# Replacing side chains in a minibinder against a DUF2442 protein

The target was a bacterial DUF2442 domain-containing protein.

Target sequence: MSTYTFPREARIHQVRFDNECIHVKLLDGRVISVPLQWIPTLYNAMPEEREKYEINQNRTMIIWDPDRSTINDEVSIADYIEQKKEIPNVWS

Starting binder sequence: MIERIKELFDFLKSYGVPFRPEYLYENLDKMSEEQLEELARVLRELKRLAKEKKTASEEEAYMIEYEMDDLGRRLRNIKRALKAQ

Predicted complex (target, then binder):
């Protein structure tokens, strides 16, 4: 029996949209909600085009492939989990 | 070079590699020489990795899949560059 820890890398389980946000449920149970206004390509797109996403093989990105959607973008979930909290370090 | 790129697309599709070739395939004549060279490099690497994955251990396959996802992003970047032109 190997001692195996779950990967800590955020992995996408489900994606859902409402009028204001994209909601991403991760495999570890966390839910990340990002306002569509932060992502103009999604905000300005028809709801039907938002639904034409794909999740990459390692489940770290939401992709709107040019062969499928008019949306020209992709979203890395890590960008919204590790969103900058720059704490000025005035001691160093 | 275009004929070879089409052969690589056909191989990867028949081999079951998940990617969407249609936009690139239909727009090869609009690509710069630099873009065609990058496309060829990406497709060759995908072919190599797909073959290696076939006999890889679970641990090796995980690493290979990570590399293949990166190559998929490079393909999409080429598509986006073409759409922006």
């Amino acid at each position: 029996m190997s001692t195996y820890t779950f990967p800590r890398e955020a992995r996408i389980h489900q994606v859902r949209f409402d009028n204001e946000c994209i909601h991403v449920k991760l495999l570890d149970g966390r839910v990340i909600s990002v306002p569509l206004q932060w992502i103009p390509t999604l905000y300005n797109a028809m709801p039907e085009e938002r639904e034409k996403y794909e999740i990459n093989q390692n489940r770290t990105m939401i992709i709107w492939d040019p062969d499928r959607s008019t949306i020209n973008d992709e979203v890395s979930i890590a960008d919204y989990i590790e969103q900058k909290k720059e704490i000025p370090n005035v001691w160093s | 070079m275009i004929e070879r790129i089409k052969e690589l697309f056909d191989f990867l599709k028949s081999y079951g590699v998940p990617f969407r070739p249609e936009y690139l395939y239909e727009n090869l004549d609009k690509m710069s020489e630099e873009q065609l060279e990058e496309l060829a490099r990406v497709l060759r690497e995908l072919k190599r990795l797909a073959k290696e994955k076939k006999t890889a251990s679970e641990e090796e396959a995980y690493m290979i899949e990570y590399e293949m996802d990166d190559l998929g992003r490079r393909l999409r970047n080429i598509k986006r560059a073409l759409k922006a032109q």

Every structure and outcome here was predicted by computer, with nothing measured in a laboratory.

## R20N, Y66E and K79S

In the starting binder, the first template, loop residue R20 formed a salt bridge with target E54 and lay against target D65, D67 and R68. On binder helix 4, Y66 grazed target N58, while K79 paired with target D65 and D67.

Modelled with the target, the mutant seemed a far weaker binder. It had no reliable placement, possibly because two positive charges had been removed from beside an acidic patch.

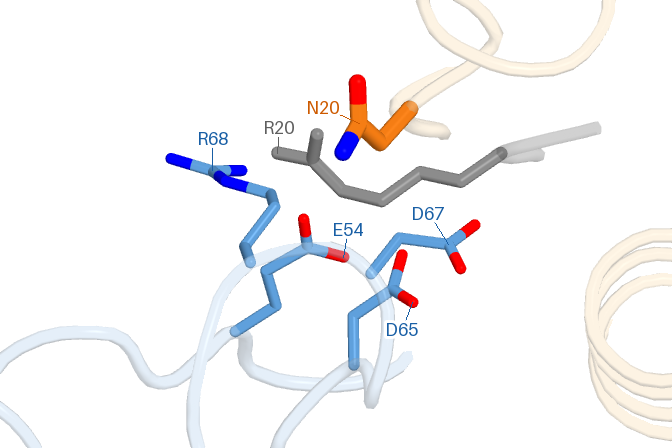
Binder R20N with target E54, D65, D67 and R68, showing the old side chain in gray, the new one in orange and target residues in blue. The close-ups each come from a single predicted structure, whose polar contacts are dashed; the description keeps to bonds found in a majority of the models.

## R20K, E22P and Y62F

This mutant altered the salt-bridging R20 along with E22, on helix 2 near the like-charged target D67, and Y62, on helix 4 and just reaching target E9 and R11.

The changes seemed to hurt predicted binding badly, leaving the complex uncertain. Lysine kept the charge but may have lacked arginine's reach, and proline may have distorted the helix.

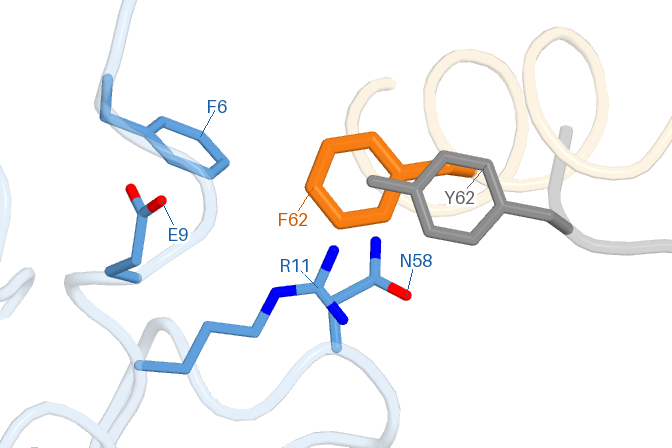
Binder Y62F with target F6, E9, R11 and N58.

## R20N and K53E

R20, the partner of target E54, was replaced together with K53, a helix 3 residue that brushed target Q57.

Calculations indicated that the pair strongly disfavored complex formation, and no dependable contacts emerged. Since K53 touched so little, losing the arginine was the likelier cause, although the charge reversal could have contributed.

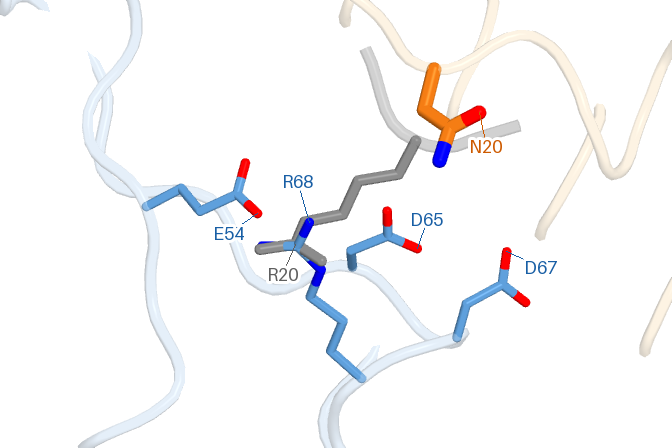
Binder R20N beside target E54, D65, D67 and R68.

## E22K and R76K

Binder E22 sat near target D67, while R76, on helix 4, rested on target I63 and formed a salt bridge with target E74.

The replacements made predicted binding far weaker, with no settled pose. Lysine at 22 should have eased a charge repulsion, so suspicion fell on position 76, where lysine may not have matched the packing and hydrogen bonding of arginine's flat guanidinium group.

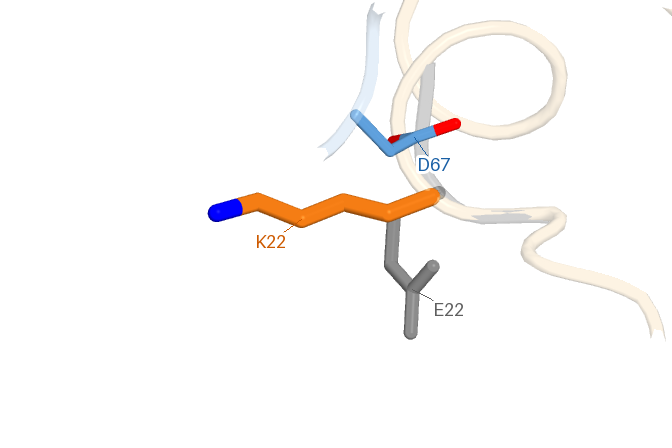
Binder E22K near target D67, with the mutant laid onto the template's pose.

## E65L and D69T

Both of these helix 4 residues leaned on target Q57. Binder D69 also touched target N56 and hydrogen-bonded to target Q57 and N58.

In the model, this mutant appeared to bind far more weakly and could not be placed with confidence. Leucine's side chain offered the target's polar loop no hydrogen bonds, and threonine probably could not reproduce those of a carboxylate.

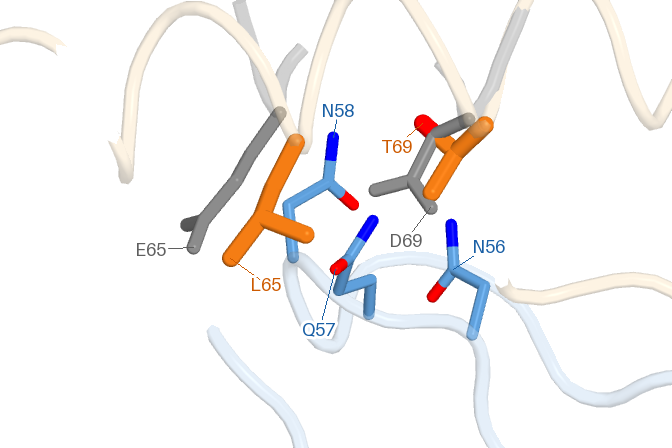
Binder D69T and E65L, overlaid on the template's pose, with target N56, Q57 and N58.

## R20S, Y62F and R80K

Binder R20 faced the acidic patch and Y62 skimmed target E9 and R11. R80, on helix 4, hydrogen-bonded to target N72 and paired with target E74.

These changes appeared very damaging to computed binding, and the pose became unreliable. Serine was probably too short and lacked the charge to stand in for R20, though its effect was not isolated. The starting design remained the template.

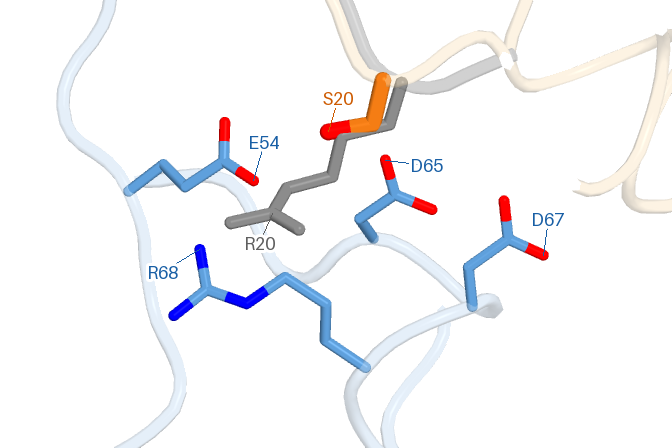
Binder R20S with target E54, D65, D67 and R68.

## F19K and Y62F

Binder loop residue F19 had no lasting contact with the target, and Y62 met target E9 and R11 only lightly.

The calculations indicated that this pair favored complex formation. F62 packed against target F6, R11 and N58, with a backbone hydrogen bond to N58, while K19 just reached target E54. Binder R20 gained a salt bridge to target D65 but lost some packing, and binder K83 gained one to target D67.

Removing the tyrosine hydroxyl may have let the ring settle closer, and lysine may have suited the acidic surroundings. Both replacements were carried into the new template.

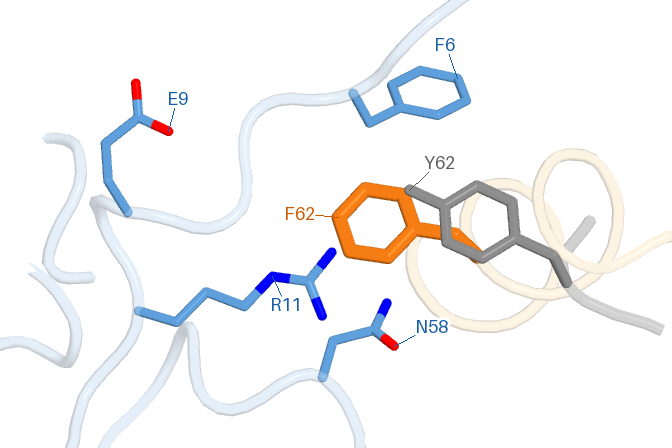
Binder Y62F beside target F6, E9, R11 and N58.

## R20Q, E58H and E65Y

R20 now bridged target E54 and D65. On binder helix 4, E58 had no consistent partner and E65 lay against target Q57.

The replacements made modelled binding much weaker and gave no trustworthy complex. Neutral glutamine could not preserve the salt bridges, a plausible cause, and tyrosine may have crowded target Q57.

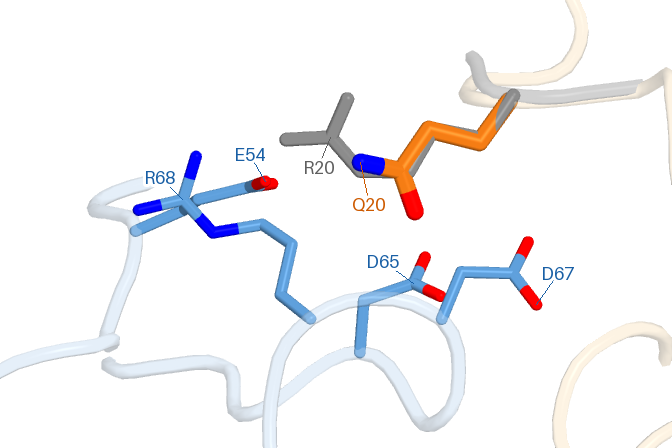
Binder R20Q, overlaid on the template's pose, with target E54, D65, D67 and R68.

## K19H, Y66L and K79Y

Binder K19 and Y66 made glancing contacts with target E54 and N58, respectively. K79 rested on target P66 and paired with target D65 and D67.

The modelled mutant looked like a far poorer binder, without a clear pose. The likeliest reason was that tyrosine at 79 could not balance the target's two aspartates.

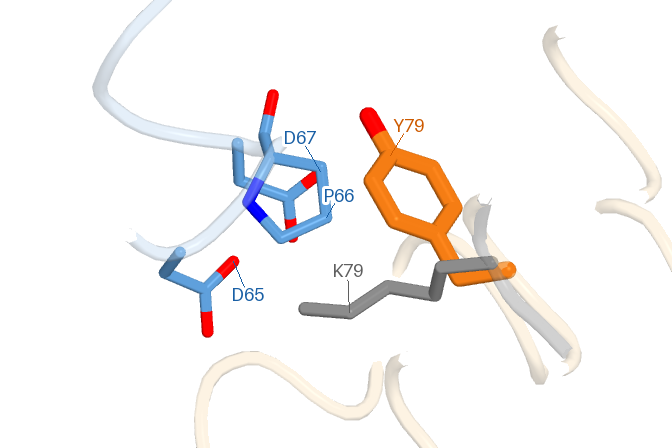
Binder K79Y, overlaid on the template's pose, with target D65, P66 and D67.

## R20Y, R76L and R80E

All three binder arginines formed salt bridges, R20 with target E54 and D65, and R76 and R80 with target E74.

Replacing them seemed to harm predicted binding severely, and no credible arrangement remained. Removing three positive charges and adding a negative one probably made the binder a poor match for this acidic surface.

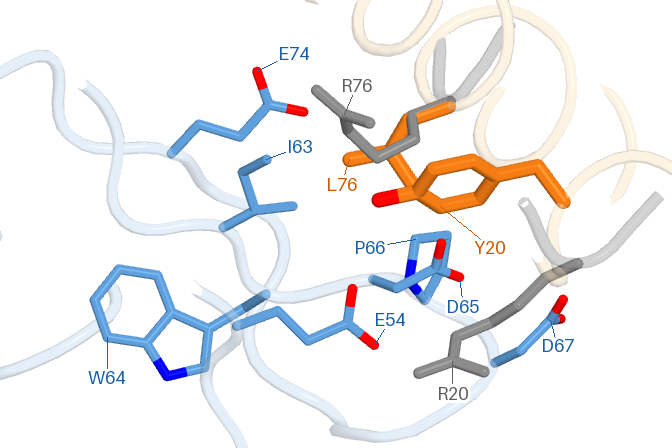
Binder R20Y and R76L, overlaid on the template's pose, with target E54, I63, D65, D67 and E74.

## S14A and M63F

Binder S14, on helix 1, made no stable target contact, while M63, on helix 4, packed against target F6.

By calculation, the pair disfavored complex formation. Neither A14 nor F63 held a contact, so the rigid ring may have failed to fit where flexible methionine had. An effect of S14A could not be excluded.

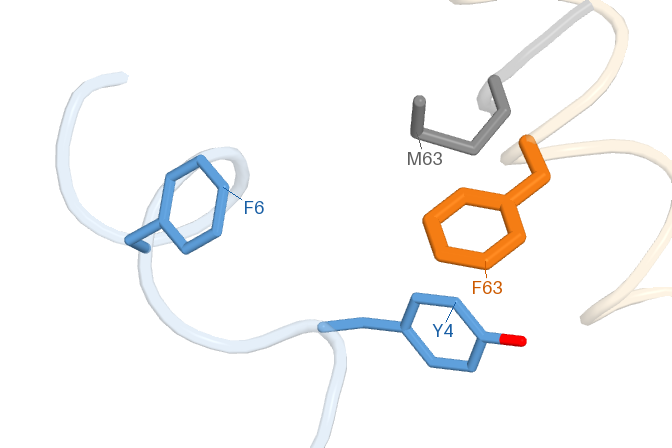
Binder M63F with target Y4 and F6.

## R20D, E59N and E65S

R20 paired with target E54 and D65. On binder helix 4, E59 brushed target T5 and E65 leaned on target Q57.

The replacements made expected binding far weaker, leaving the binder's position unresolved. Aspartate at 20 probably turned an attraction into a repulsion.

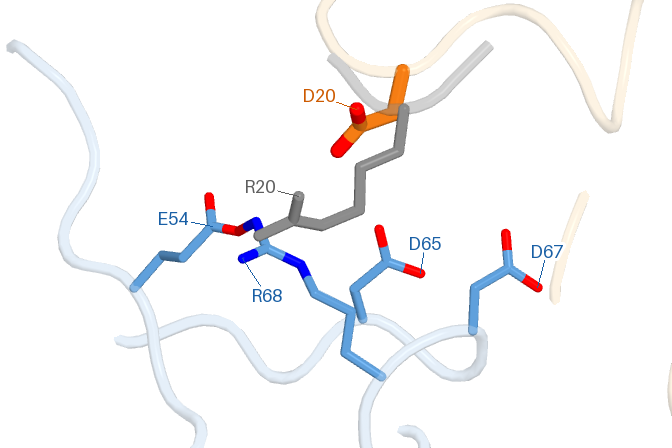
Binder R20D with target E54, D65, D67 and R68.

## P21G, Y66A and R80K

Binder P21, on helix 2, had no regular target contact, and Y66 grazed target N58. R80 hydrogen-bonded to target N72 and the W64 backbone, touched target P66 and paired with target E74.

Modelled in the complex, this mutant seemed a far stronger binder. G21 still had no partner, A66 still grazed target N58, and K80 kept only the packing on target N72. Binder R20 also lost its salt bridge to target D65.

These contacts did not explain the gain. Glycine might have relaxed the neighboring loop, or smaller side chains might have eased the fit of helix 4. All three replacements joined the template.

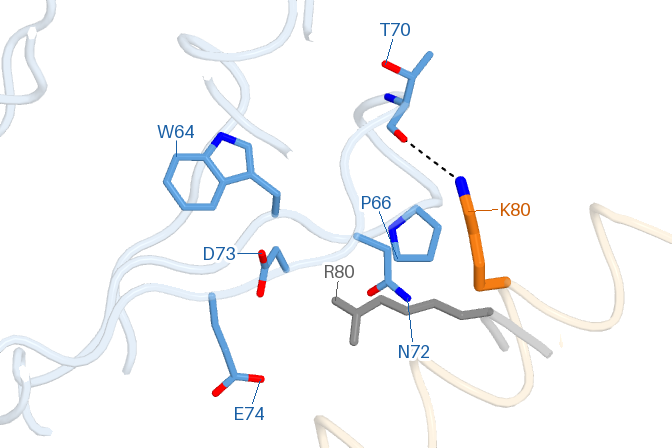
Binder R80K with target W64, P66, N72 and E74.

## E22D, K47R and K51I

Neither binder E22 nor the helix 3 residues K47 and K51 were in steady contact with the target.

The changes seemed to hurt predicted binding. The new residues made no lasting contacts either, so the cause was unclear and perhaps lay in the binder's fold or overall charge.

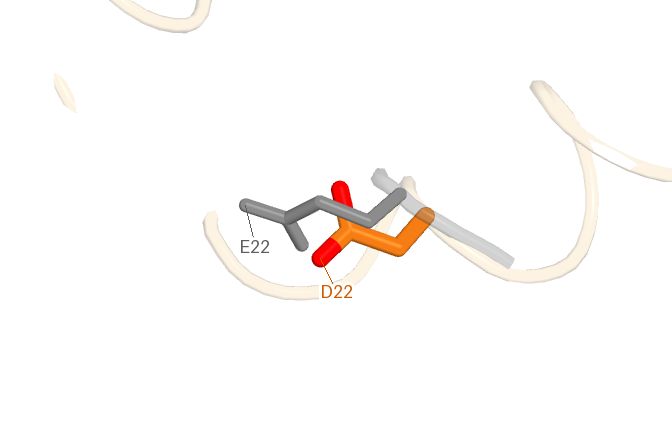
Binder E22D, with no target residue near enough to draw.

## E22D and M63F

In this template, binder M63 no longer rested on target F6, and E22 also lacked a partner.

Calculations indicated that the pair was roughly neutral toward complex formation, and it was not kept. Neither new residue engaged the target, though binder F62 gained packing on target P7. M63F may have been tolerated here because methionine had no contact left to lose.

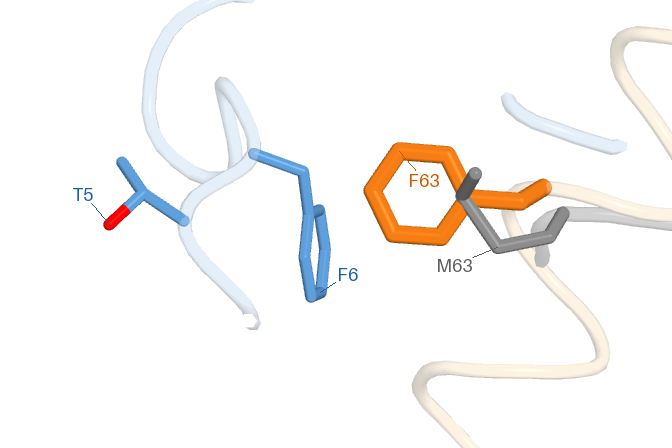
Binder M63F with target T5 and F6.

## D69W, R76K and K83R

Along binder helix 4, D69 hydrogen-bonded to target N56 and touched target M61. R76 lay across target I63, D65 and P66 and paired with target E74, while K83 paired with target D67.

The replacements made predicted binding far weaker, with no convincing pose. Bulky tryptophan may not have fitted the aspartate's site, and R76K had now appeared in two large losses.

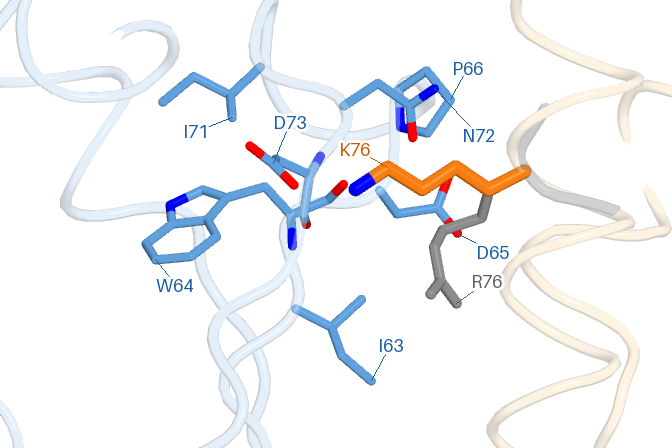
Binder R76K, overlaid on the template's pose, with target I63, W64, D65, P66 and N72.

## The final design and what the predictions favored

The best design carried F19K, P21G, Y62F, Y66A and R80K, and was predicted to bind far better than the start.

Final binder sequence: MIERIKELFDFLKSYGVPKRGEYLYENLDKMSEEQLEELARVLRELKRLAKEKKTASEEEAFMIEAEMDDLGRRLRNIKKALKAQ

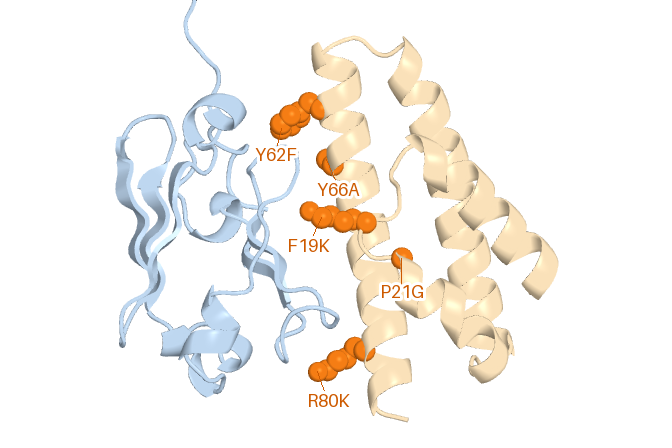
The whole final complex, with the target in pale blue, the binder in pale orange and side chains that differ from the start as orange spheres.

The predictions favored positive side chains facing the target's acidic residues. Binder K19 and R20 paired with target E54, R73 and R76 with target E74, and K79 and K83 with target D65 or D67. The target's N56 to N58 loop suited a hydrogen-bonding aspartate at binder position 69, glutamate at 65 and phenylalanine at 62, which also rested on target R11. Glycine at 21, alanine at 66 and lysine at 80 were favored as a group, despite the loss of some contacts.

The predictions argued against replacing binder R20, E65, D69, R76 or K79, even with lysine in place of either arginine. Every mutant that did so fared far worse, although each carried other replacements that may have shared the blame.